# Engineering an antibody Fv against a cupin domain-containing protein

The target was a cupin domain-containing protein from a Deltaproteobacteria bacterium.

Target sequence: MQFCRIYTGGDGKSYFEELDQREGSKFFLTSLAVKALIFKNDMNREDLHRWHTAPRRQWCITLSGSVEIGVGDGTVRTFGPGDVFLAEDVTGQGHTAKPKNWIRAFGHLE

Starting Fv, numbered sequentially along each chain: VH: EVQLVESGGGLVQPGGSLRLSCAASEFTIRGDEMSWVRQAPGKGLEWVSVIKSDDSTYYADSVKGRFTISRDNSKNTLYLQMNSLRAEDTGVYYCARYHGDLLKYWGQGTLVTVSS VL: DIQMTQSPSSLSASVGDRVTITCQASQDVSIFLNWYQQKPGKAPKLLIFDIDTLQTGVPSRFSASGSGTDFTFTISSLQPEDIATYYCHQNLNEVQTFGQGTRLEIK

The predicted pose of the binder on its target:
């Protein structure tokens, strides 16, 4: 299972960072507060292919299909069903997203 | 940065028609979500319409059936076609661009006056 | 369309005062409640979104709270540059609405 965050580095570019998914770590067996849980079925979102920041800090869980996320160092990762990322790159260059039949859940933070 | 420039405002008689334009620069309008928001002189903001990334459109009840939002991707321009204009349609019309589901980027507005 | 009712319609306060503006939605808007500032002659500016999250660069004297249909916007210590009209806004569904606005002036 992919379990990472996307954040803005000091150079204004987005990067991936691995989150600890071991049992007992701060993200596992610990409750996580969210303002809302939102399901989205994004089809043909051409605007996501362009560089954009996260509009807010949010968890994203892929339920079906996939999304390809590109970040500032040229790294590209594909998130499929069960993969999780925390989008925290609310400033800077942002990331690219290329969905393929992507159904996802968002957990909005503060 | 992102720039939105409205044009096409002016004086028009009640019952007349007018088409507003919003030229976008520094980004491509194709696939974007964008809205028109208006403000009568000395009054508050009134959301008018949105065009979604899939080109579906939605309107405030006050303009439904009279106004049509559209875009021309080849000209990178958003439009508002206003028909059957009324005095209460008088105001400054802003185009605005969403970031996610939030209206963040606004133009300077164009004045529409509906008067005999 | 969801109606948004702000109170008061206008307000005068002194520099340093706590200012409170309320907004009531005609139905539950979940977390989809935002606050905008508009200075005379300018386009609106997003201040607060998702009920209580400050937009980047917004001073910490601004805050907001609420849930469901009842929402509150607060300036903890009014500054001269805060003279503006403030609007609540709902974006629950595709059709959006603003409150009628609250004009804030310095005494």
């Amino acid at each position: 299972m992919q379990f990472c965050r996307i954040y803005t580095g000091g150079d204004g570019k987005s990067y991936f960072e691995e989150l600890d998914q071991r049992e007992g770590s701060k993200f596992f067996l610990t409750s996580l507060a969210v303002k809302a849980l939102i399901f989205k079925n994004d089809m043909n979102r051409e605007d996501l292919h362009r560089w954009h920041t996260a509009p807010r800090r949010q968890w994203c869980i892929t339920l079906s299909g996939s999304v390809e996320i590109g970040v500032g160092d040229g790294t590209v990762r594909t998130f499929g069903p069960g993969d999780v990322f925390l989008a925290e790159d609310v400033t800077g260059q942002g990331h690219t997203a290329k969905p393929k039949n992507w159904i996802r859940a968002f957990g909005h933070l503060e | 940065e992102v720039q939105l420039v409205e044009s096409g405002g002016g004086l028009v008689q009640p019952g007349g028609s007018l088409r507003l334009s919003c030229a976008a620069s520094e980004f491509t309008i194709r696939g974007d979500e964008m809205s028109w928001v208006r403000q009568a002189p000395g009054k508050g903001l009134e959301w008018v319409s949105v065009i979604k990334s899939d080109d579906s459109t939605y309107y405030a009840d006050s303009v439904k059936g009279r106004f049509t939002i559209s875009r021309d991707n080849s000209k990178n321009t958003l439009y508002l076609q206003m028909n059957s204009l009324r005095a209460e349609d008088t105001g400054v019309y802003y185009c605005a661009r969403y970031h996610g589901d939030l209206l963040k980027y606004w133009g300077q507005g164009t004045l529409v006056t509906v008067s005999s | 369309d969801i109606q948004m009712t702000q109170s008061p319609s206008s307000l005068s306060a002194s520099v340093g005062d706590r200012v409170t503006i309320t907004c009531q939605a005609s139905q539950d808007v979940s977390i989809f409640l935002n606050w905008y500032q508009q200075k005379p002659g300018k386009a609106p500016k997003l201040l607060i979104f998702d009920i209580d999250t400050l937009q980047t660069g917004v001073p910490s004297r601004f805050s907001a709270s609420g849930s469901g249909t009842d929402f509150t916007f607060t300036i903890s210590s009014l500054q001269p540059e805060d003279i503006a009209t403030y609007y609540c806004h709902q974006n629950l569904n595709e059709v959006q609405t603003f409150g009628q606005g609250t004009r804030l002036e310095i005494k």

Every structure and every effect on binding described here was predicted by computation, not measured.

## The VL loops and their VH neighbours

Round 1 combined VH D101Q, VL D50W and VL D52Q. With these mutations, the Fv was expected to bind far less tightly than the starting design, which remained the baseline. VH D101 and VL D50 had both formed salt bridges with target R56. VL D52 had formed another with target K35, to which VL D50 also made a backbone hydrogen bond. The variant could not be placed on the target with confidence. Removing three carboxylates from a basic patch was the likely cause, although the bulky tryptophan may have contributed.

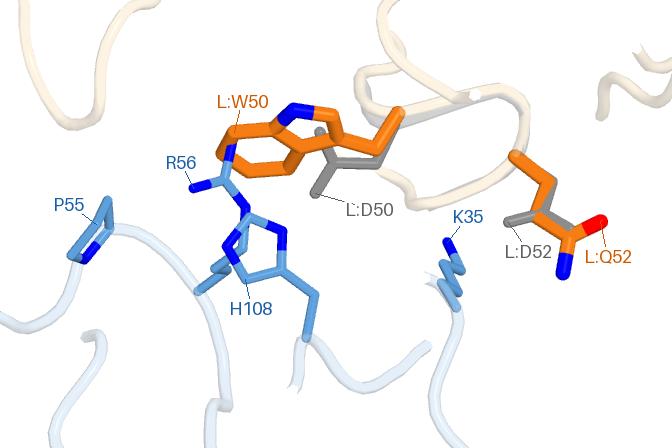
VL D50W and D52Q, overlaid on the baseline pose near target K35, P55, R56 and H108, with old side chains gray, new ones orange and target residues blue. These views use one predicted model apiece and draw its polar contacts as dashes; the text follows the consensus of the predictions, so the two can differ.

Round 2 introduced VL N91Q, which was predicted to loosen binding and was not kept. This CDR-L3 asparagine had no steady contact with the target, yet lengthening it by one methylene left the binding geometry uncertain. The contacts did not explain the loss.

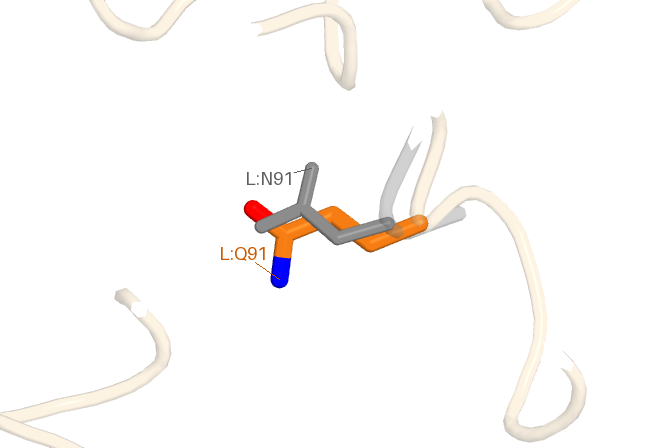
VL N91Q, with no target residue near enough to be drawn.

In round 3, the VL D50S, D52Y and T56D mutant was modelled as binding far less avidly than the baseline. It lacked the two VL aspartates that had paired with target R56 and K35, and no reliable complex emerged. The new aspartate replaced a threonine that had only grazed target T91, so an acid there apparently could not stand in for those beside the basic residues.

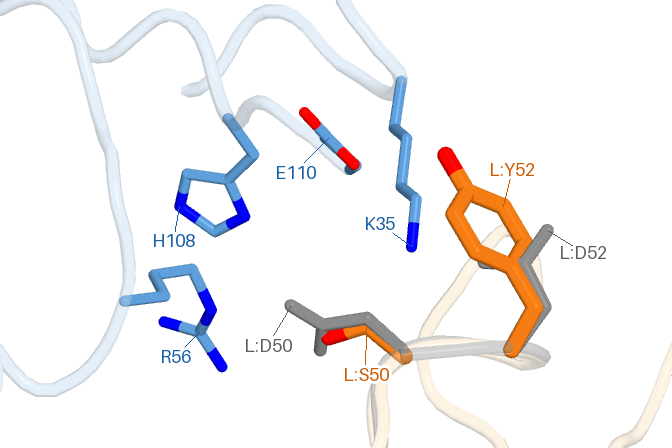
VL D50S and D52Y, overlaid on the baseline pose near target K35, R56, H108 and E110.

With VH L102M, in round 4, the Fv was expected to bind far less tightly. The CDR-H3 leucine had touched target P55 and R56 only lightly, and the methionine variant had no well-defined placement. Such faint contacts hardly accounted for so large a loss, but the branched leucine may have supported the loop better than a flexible methionine.

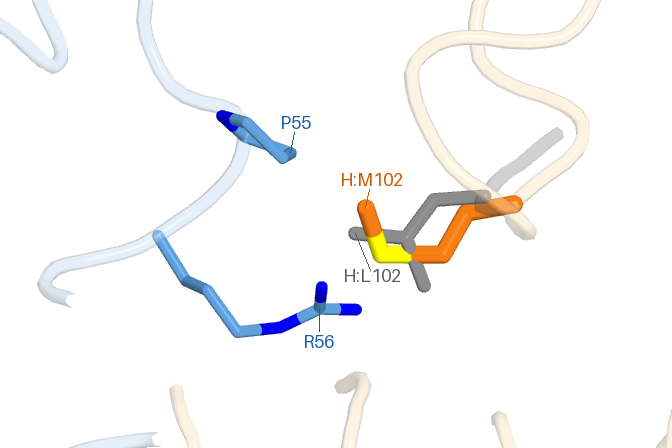
VH L102M beside target P55 and R56.

Round 5 engineered VH R30G, S53P and D101Y into the baseline, and together they were predicted to loosen binding greatly. VH R30 had made a salt bridge with target E46, VH S53 a hydrogen bond to target R45, and VH D101 its salt bridge with target R56. None of the new side chains could reproduce those bonds, and the variant's position on the target was unresolved. Glycine and proline can also reshape loops, so no single cause could be isolated.

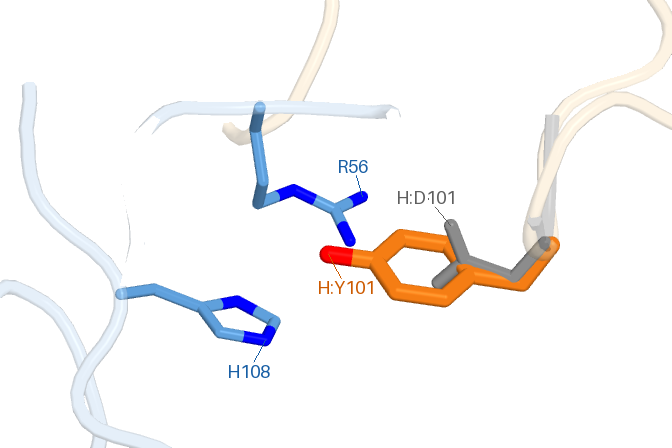
VH D101Y, overlaid on the baseline pose near target R56 and H108.

The round 6 mutant, carrying VH G31T, VH D101S and VL T53H, was computed to bind far less avidly, leaving the starting design as the baseline. VH G31 had brushed target D47, and VL T53 had hydrogen-bonded to target K35. The new complex was too uncertain to interpret. As in rounds 1 and 5, VH 101 had lost the charge that paired with target R56, making it a recurring suspect, though always alongside other mutations.

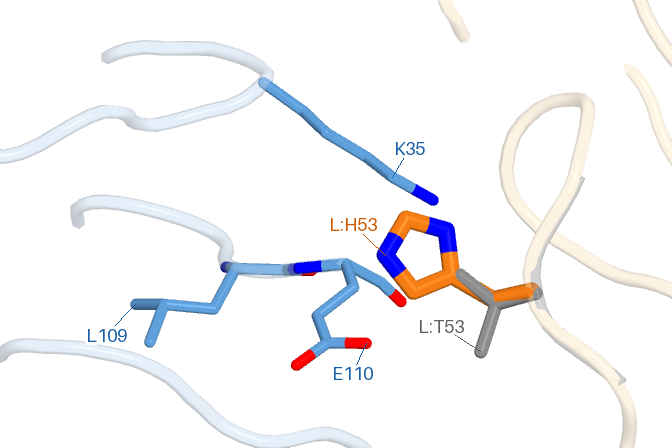
VL T53H, overlaid on the baseline pose near target K35, L109 and E110.

## CDR-H1 and the target's acidic stretch

Round 7 combined VH R30S, VH D32A and VL T56Y. With these, the Fv was expected to bind more tightly, and all three entered the baseline. VH S30 replaced the arginine's salt bridge to target E46 with a hydrogen bond and gained a backbone-to-backbone hydrogen bond with target D47. VH D32 had paired with target R50 but also lay near the like charge of D47, whereas alanine simply packed against D47. In CDR-L2, VL Y56 rested against target T91, which the threonine had scarcely reached.

Neighbouring contacts shifted too. VH G31 gained a backbone hydrogen bond to target R45, while VH S53 lost its hydrogen bond to that residue. VH T28 lost its backbone bond to target R50, and VH R97 no longer sat near that arginine's like charge, although VH E33 now approached target D42. Relief of repulsion and a closer fit to the helical E46 and D47 plausibly outweighed the lost salt bridges, but the credit belonged to the set.

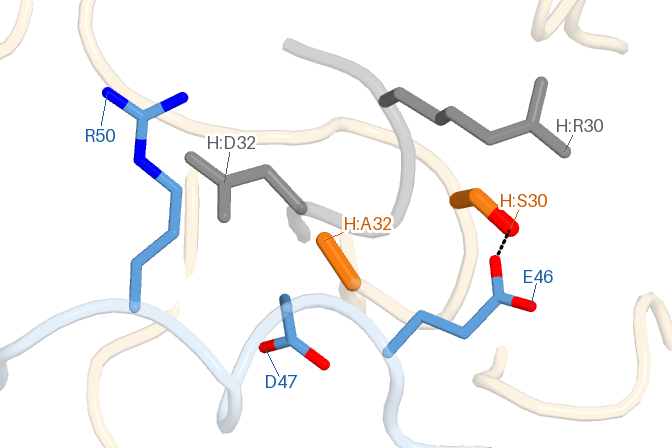
VH R30S and D32A beside target E46, D47 and R50.

Engineered into this baseline in round 8, VH E33D was predicted to loosen binding and was dropped. The shorter acid no longer lay close to target D42 and only skimmed target R45, against which VH S53 now packed. Removing an apparent repulsion was therefore not sufficient, and the contacts gave no clear reason for the decline.

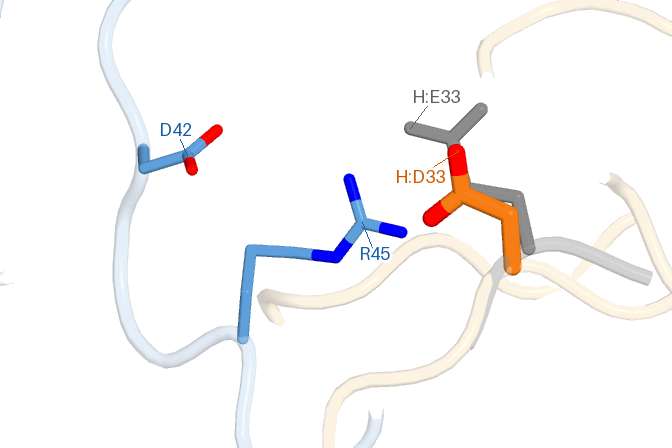
VH E33D beside target D42 and R45.

## CDR-H3 and CDR-H2

In round 9, the VH D101R mutant was modelled as binding far less avidly than the baseline. The salt bridge partner of target R56 had become another positive charge, and no convincing binding mode was found. This single mutation supported the inference from the earlier combinations that VH 101 needed an acid, although reversing a charge is a harsher test than removing it.

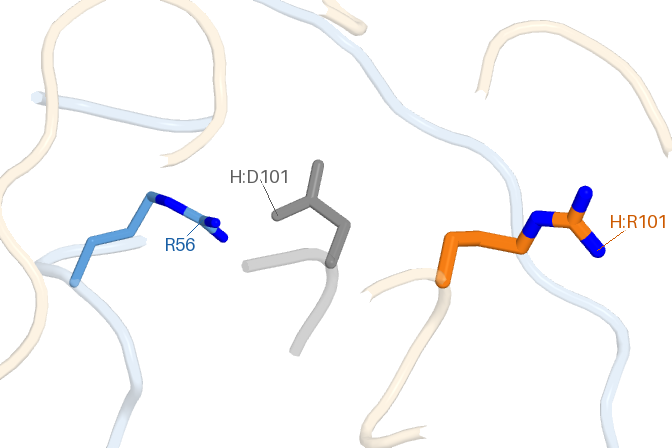
VH D101R beside target R56.

With VH S53K, in round 10, the Fv was expected to bind far less tightly. The CDR-H2 serine had lain in light contact with target D42, N44 and R45, whereas the lysine variant could not be positioned reliably. Lysine might in principle have paired with D42, but its length, or the nearby charge of R45, may have prevented a fit.

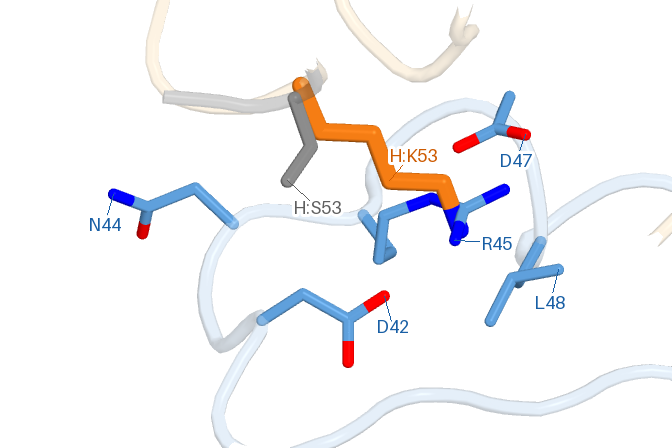
VH S53K, overlaid on the baseline pose near target D42, N44, R45, D47 and L48.

Round 11 introduced VH G100D, which was predicted to loosen binding sharply. The glycine had just reached target P55, and without it the model gave no dependable complex. Glycine fits tight spaces and permits unusual backbone angles, and either property could have mattered between VH H99 and D101, both of which engaged the target.

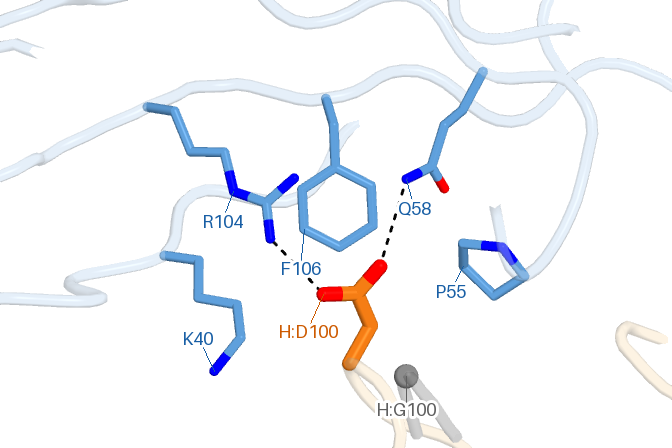
VH G100D among target K40, P55, Q58, R104 and F106.

The VH S53T mutant of round 12 was computed to bind far less avidly, so the round 7 baseline stood. Threonine kept the hydroxyl and added only a methyl group, yet the Fv's orientation on the target again became unclear. Taken with round 10, this suggested that the site beside target D42, N44 and R45 had little room for anything larger than serine, whatever its charge.

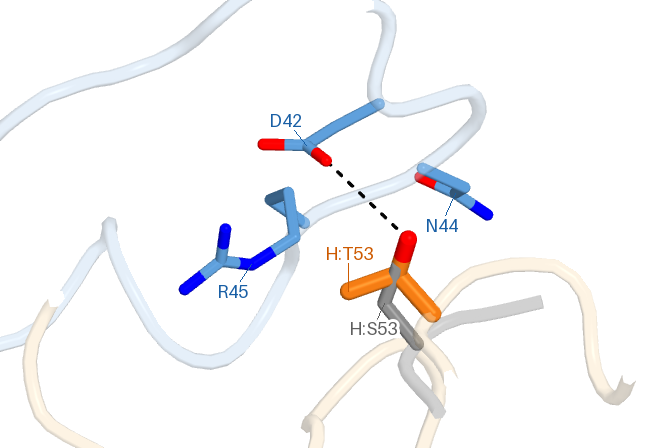
VH S53T beside target D42, N44 and R45.

## Aliphatic side chains around the interface

With VH I29L, in round 13, the Fv was expected to bind more tightly, and the mutation joined the baseline. Neither isomer made steady contact with the target, but the adjacent VH T28 gained packing against target D47. The effect was probably indirect, with the relocated side-chain branch adjusting how CDR-H1 sat.

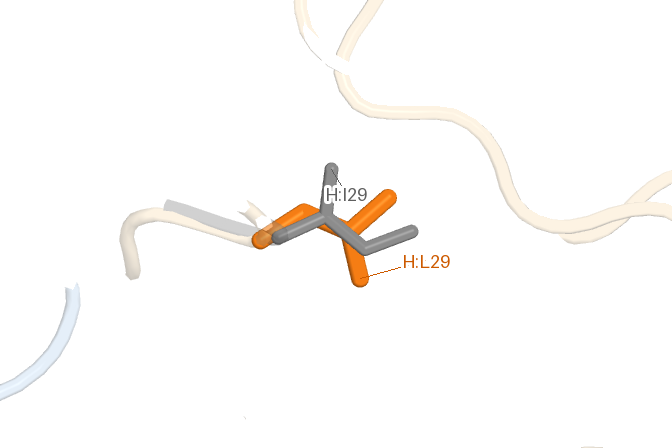
VH I29L, with no target residue near enough to be drawn.

Engineered into that baseline in round 14, VL I31V was predicted to tighten binding and was carried forward. The CDR-L1 isoleucine had packed against target K35 and A36, while the smaller valine met them only lightly. Reduced contact did not itself explain the gain, though the trimmed side chain may have let neighbouring residues settle more easily against this target strand.

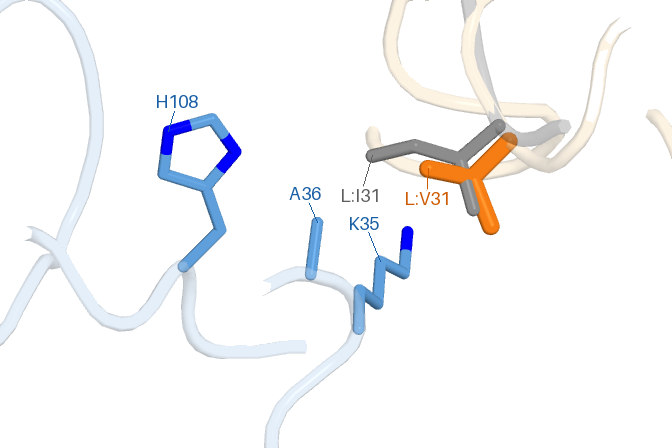
VL I31V beside target K35, A36 and H108.

In round 15, the VH L102M mutant was modelled as binding less avidly than the baseline and was not kept. This time the methionine could be placed, and it packed on target P55, where leucine had only brushed P55 and R56. Methionine had now fared worse in two backgrounds, which suggested that leucine's shape mattered more than added contact.

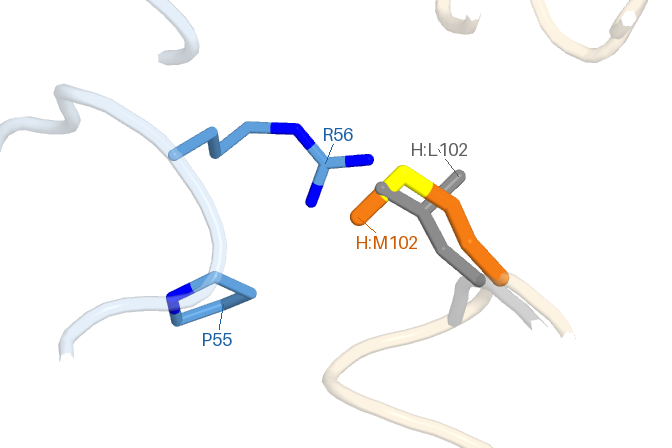
VH L102M beside target P55 and R56.

## The interface as a whole

The best design was the round 14 baseline, carrying VH I29L, R30S and D32A with VL I31V and T56Y. It was predicted to bind far more tightly than the starting Fv, with moderate confidence in the modelled interface.

Final sequence: VH: EVQLVESGGGLVQPGGSLRLSCAASEFTLSGAEMSWVRQAPGKGLEWVSVIKSDDSTYYADSVKGRFTISRDNSKNTLYLQMNSLRAEDTGVYYCARYHGDLLKYWGQGTLVTVSS VL: DIQMTQSPSSLSASVGDRVTITCQASQDVSVFLNWYQQKPGKAPKLLIFDIDTLQYGVPSRFSASGSGTDFTFTISSLQPEDIATYYCHQNLNEVQTFGQGTRLEIK

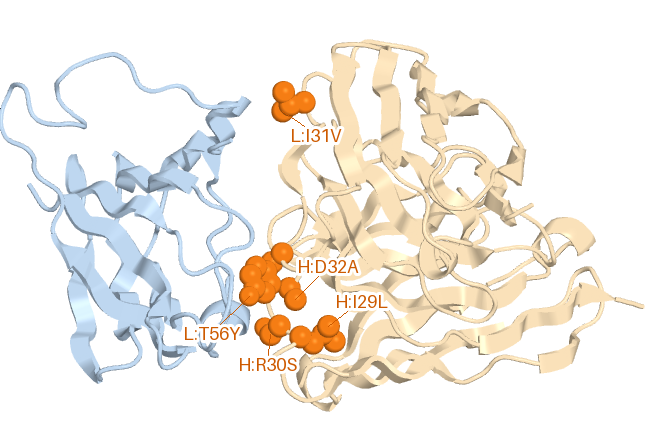
The final complex, with the target pale blue, the Fv pale orange and side chains that differ from the start shown as orange spheres.

The predictions favored a binder that met the target's basic residues with acids: VH D101 and VL D50 at target R56, and VL D52, aided by the hydrogen bond from VL T53, at target K35. VH H99 hydrogen-bonded to target T53 and packed on target P55, while the aromatic VL F32, F49 and Y56 covered target I38, R56 and T91, respectively. The histidine and the two phenylalanines were never varied.

Opposite target E46 and D47, the predictions favored small, neutral side chains at VH 30 and 32, tested only together with VL Y56. They also preferred leucine at VH 29 and 102, glutamate over aspartate at VH 33, and valine at VL 31. The changes to avoid were removing or reversing the acids facing target K35 and R56, putting aspartate in place of VH G100, and enlarging VH S53, which hydrogen-bonded to target D42 in the final model.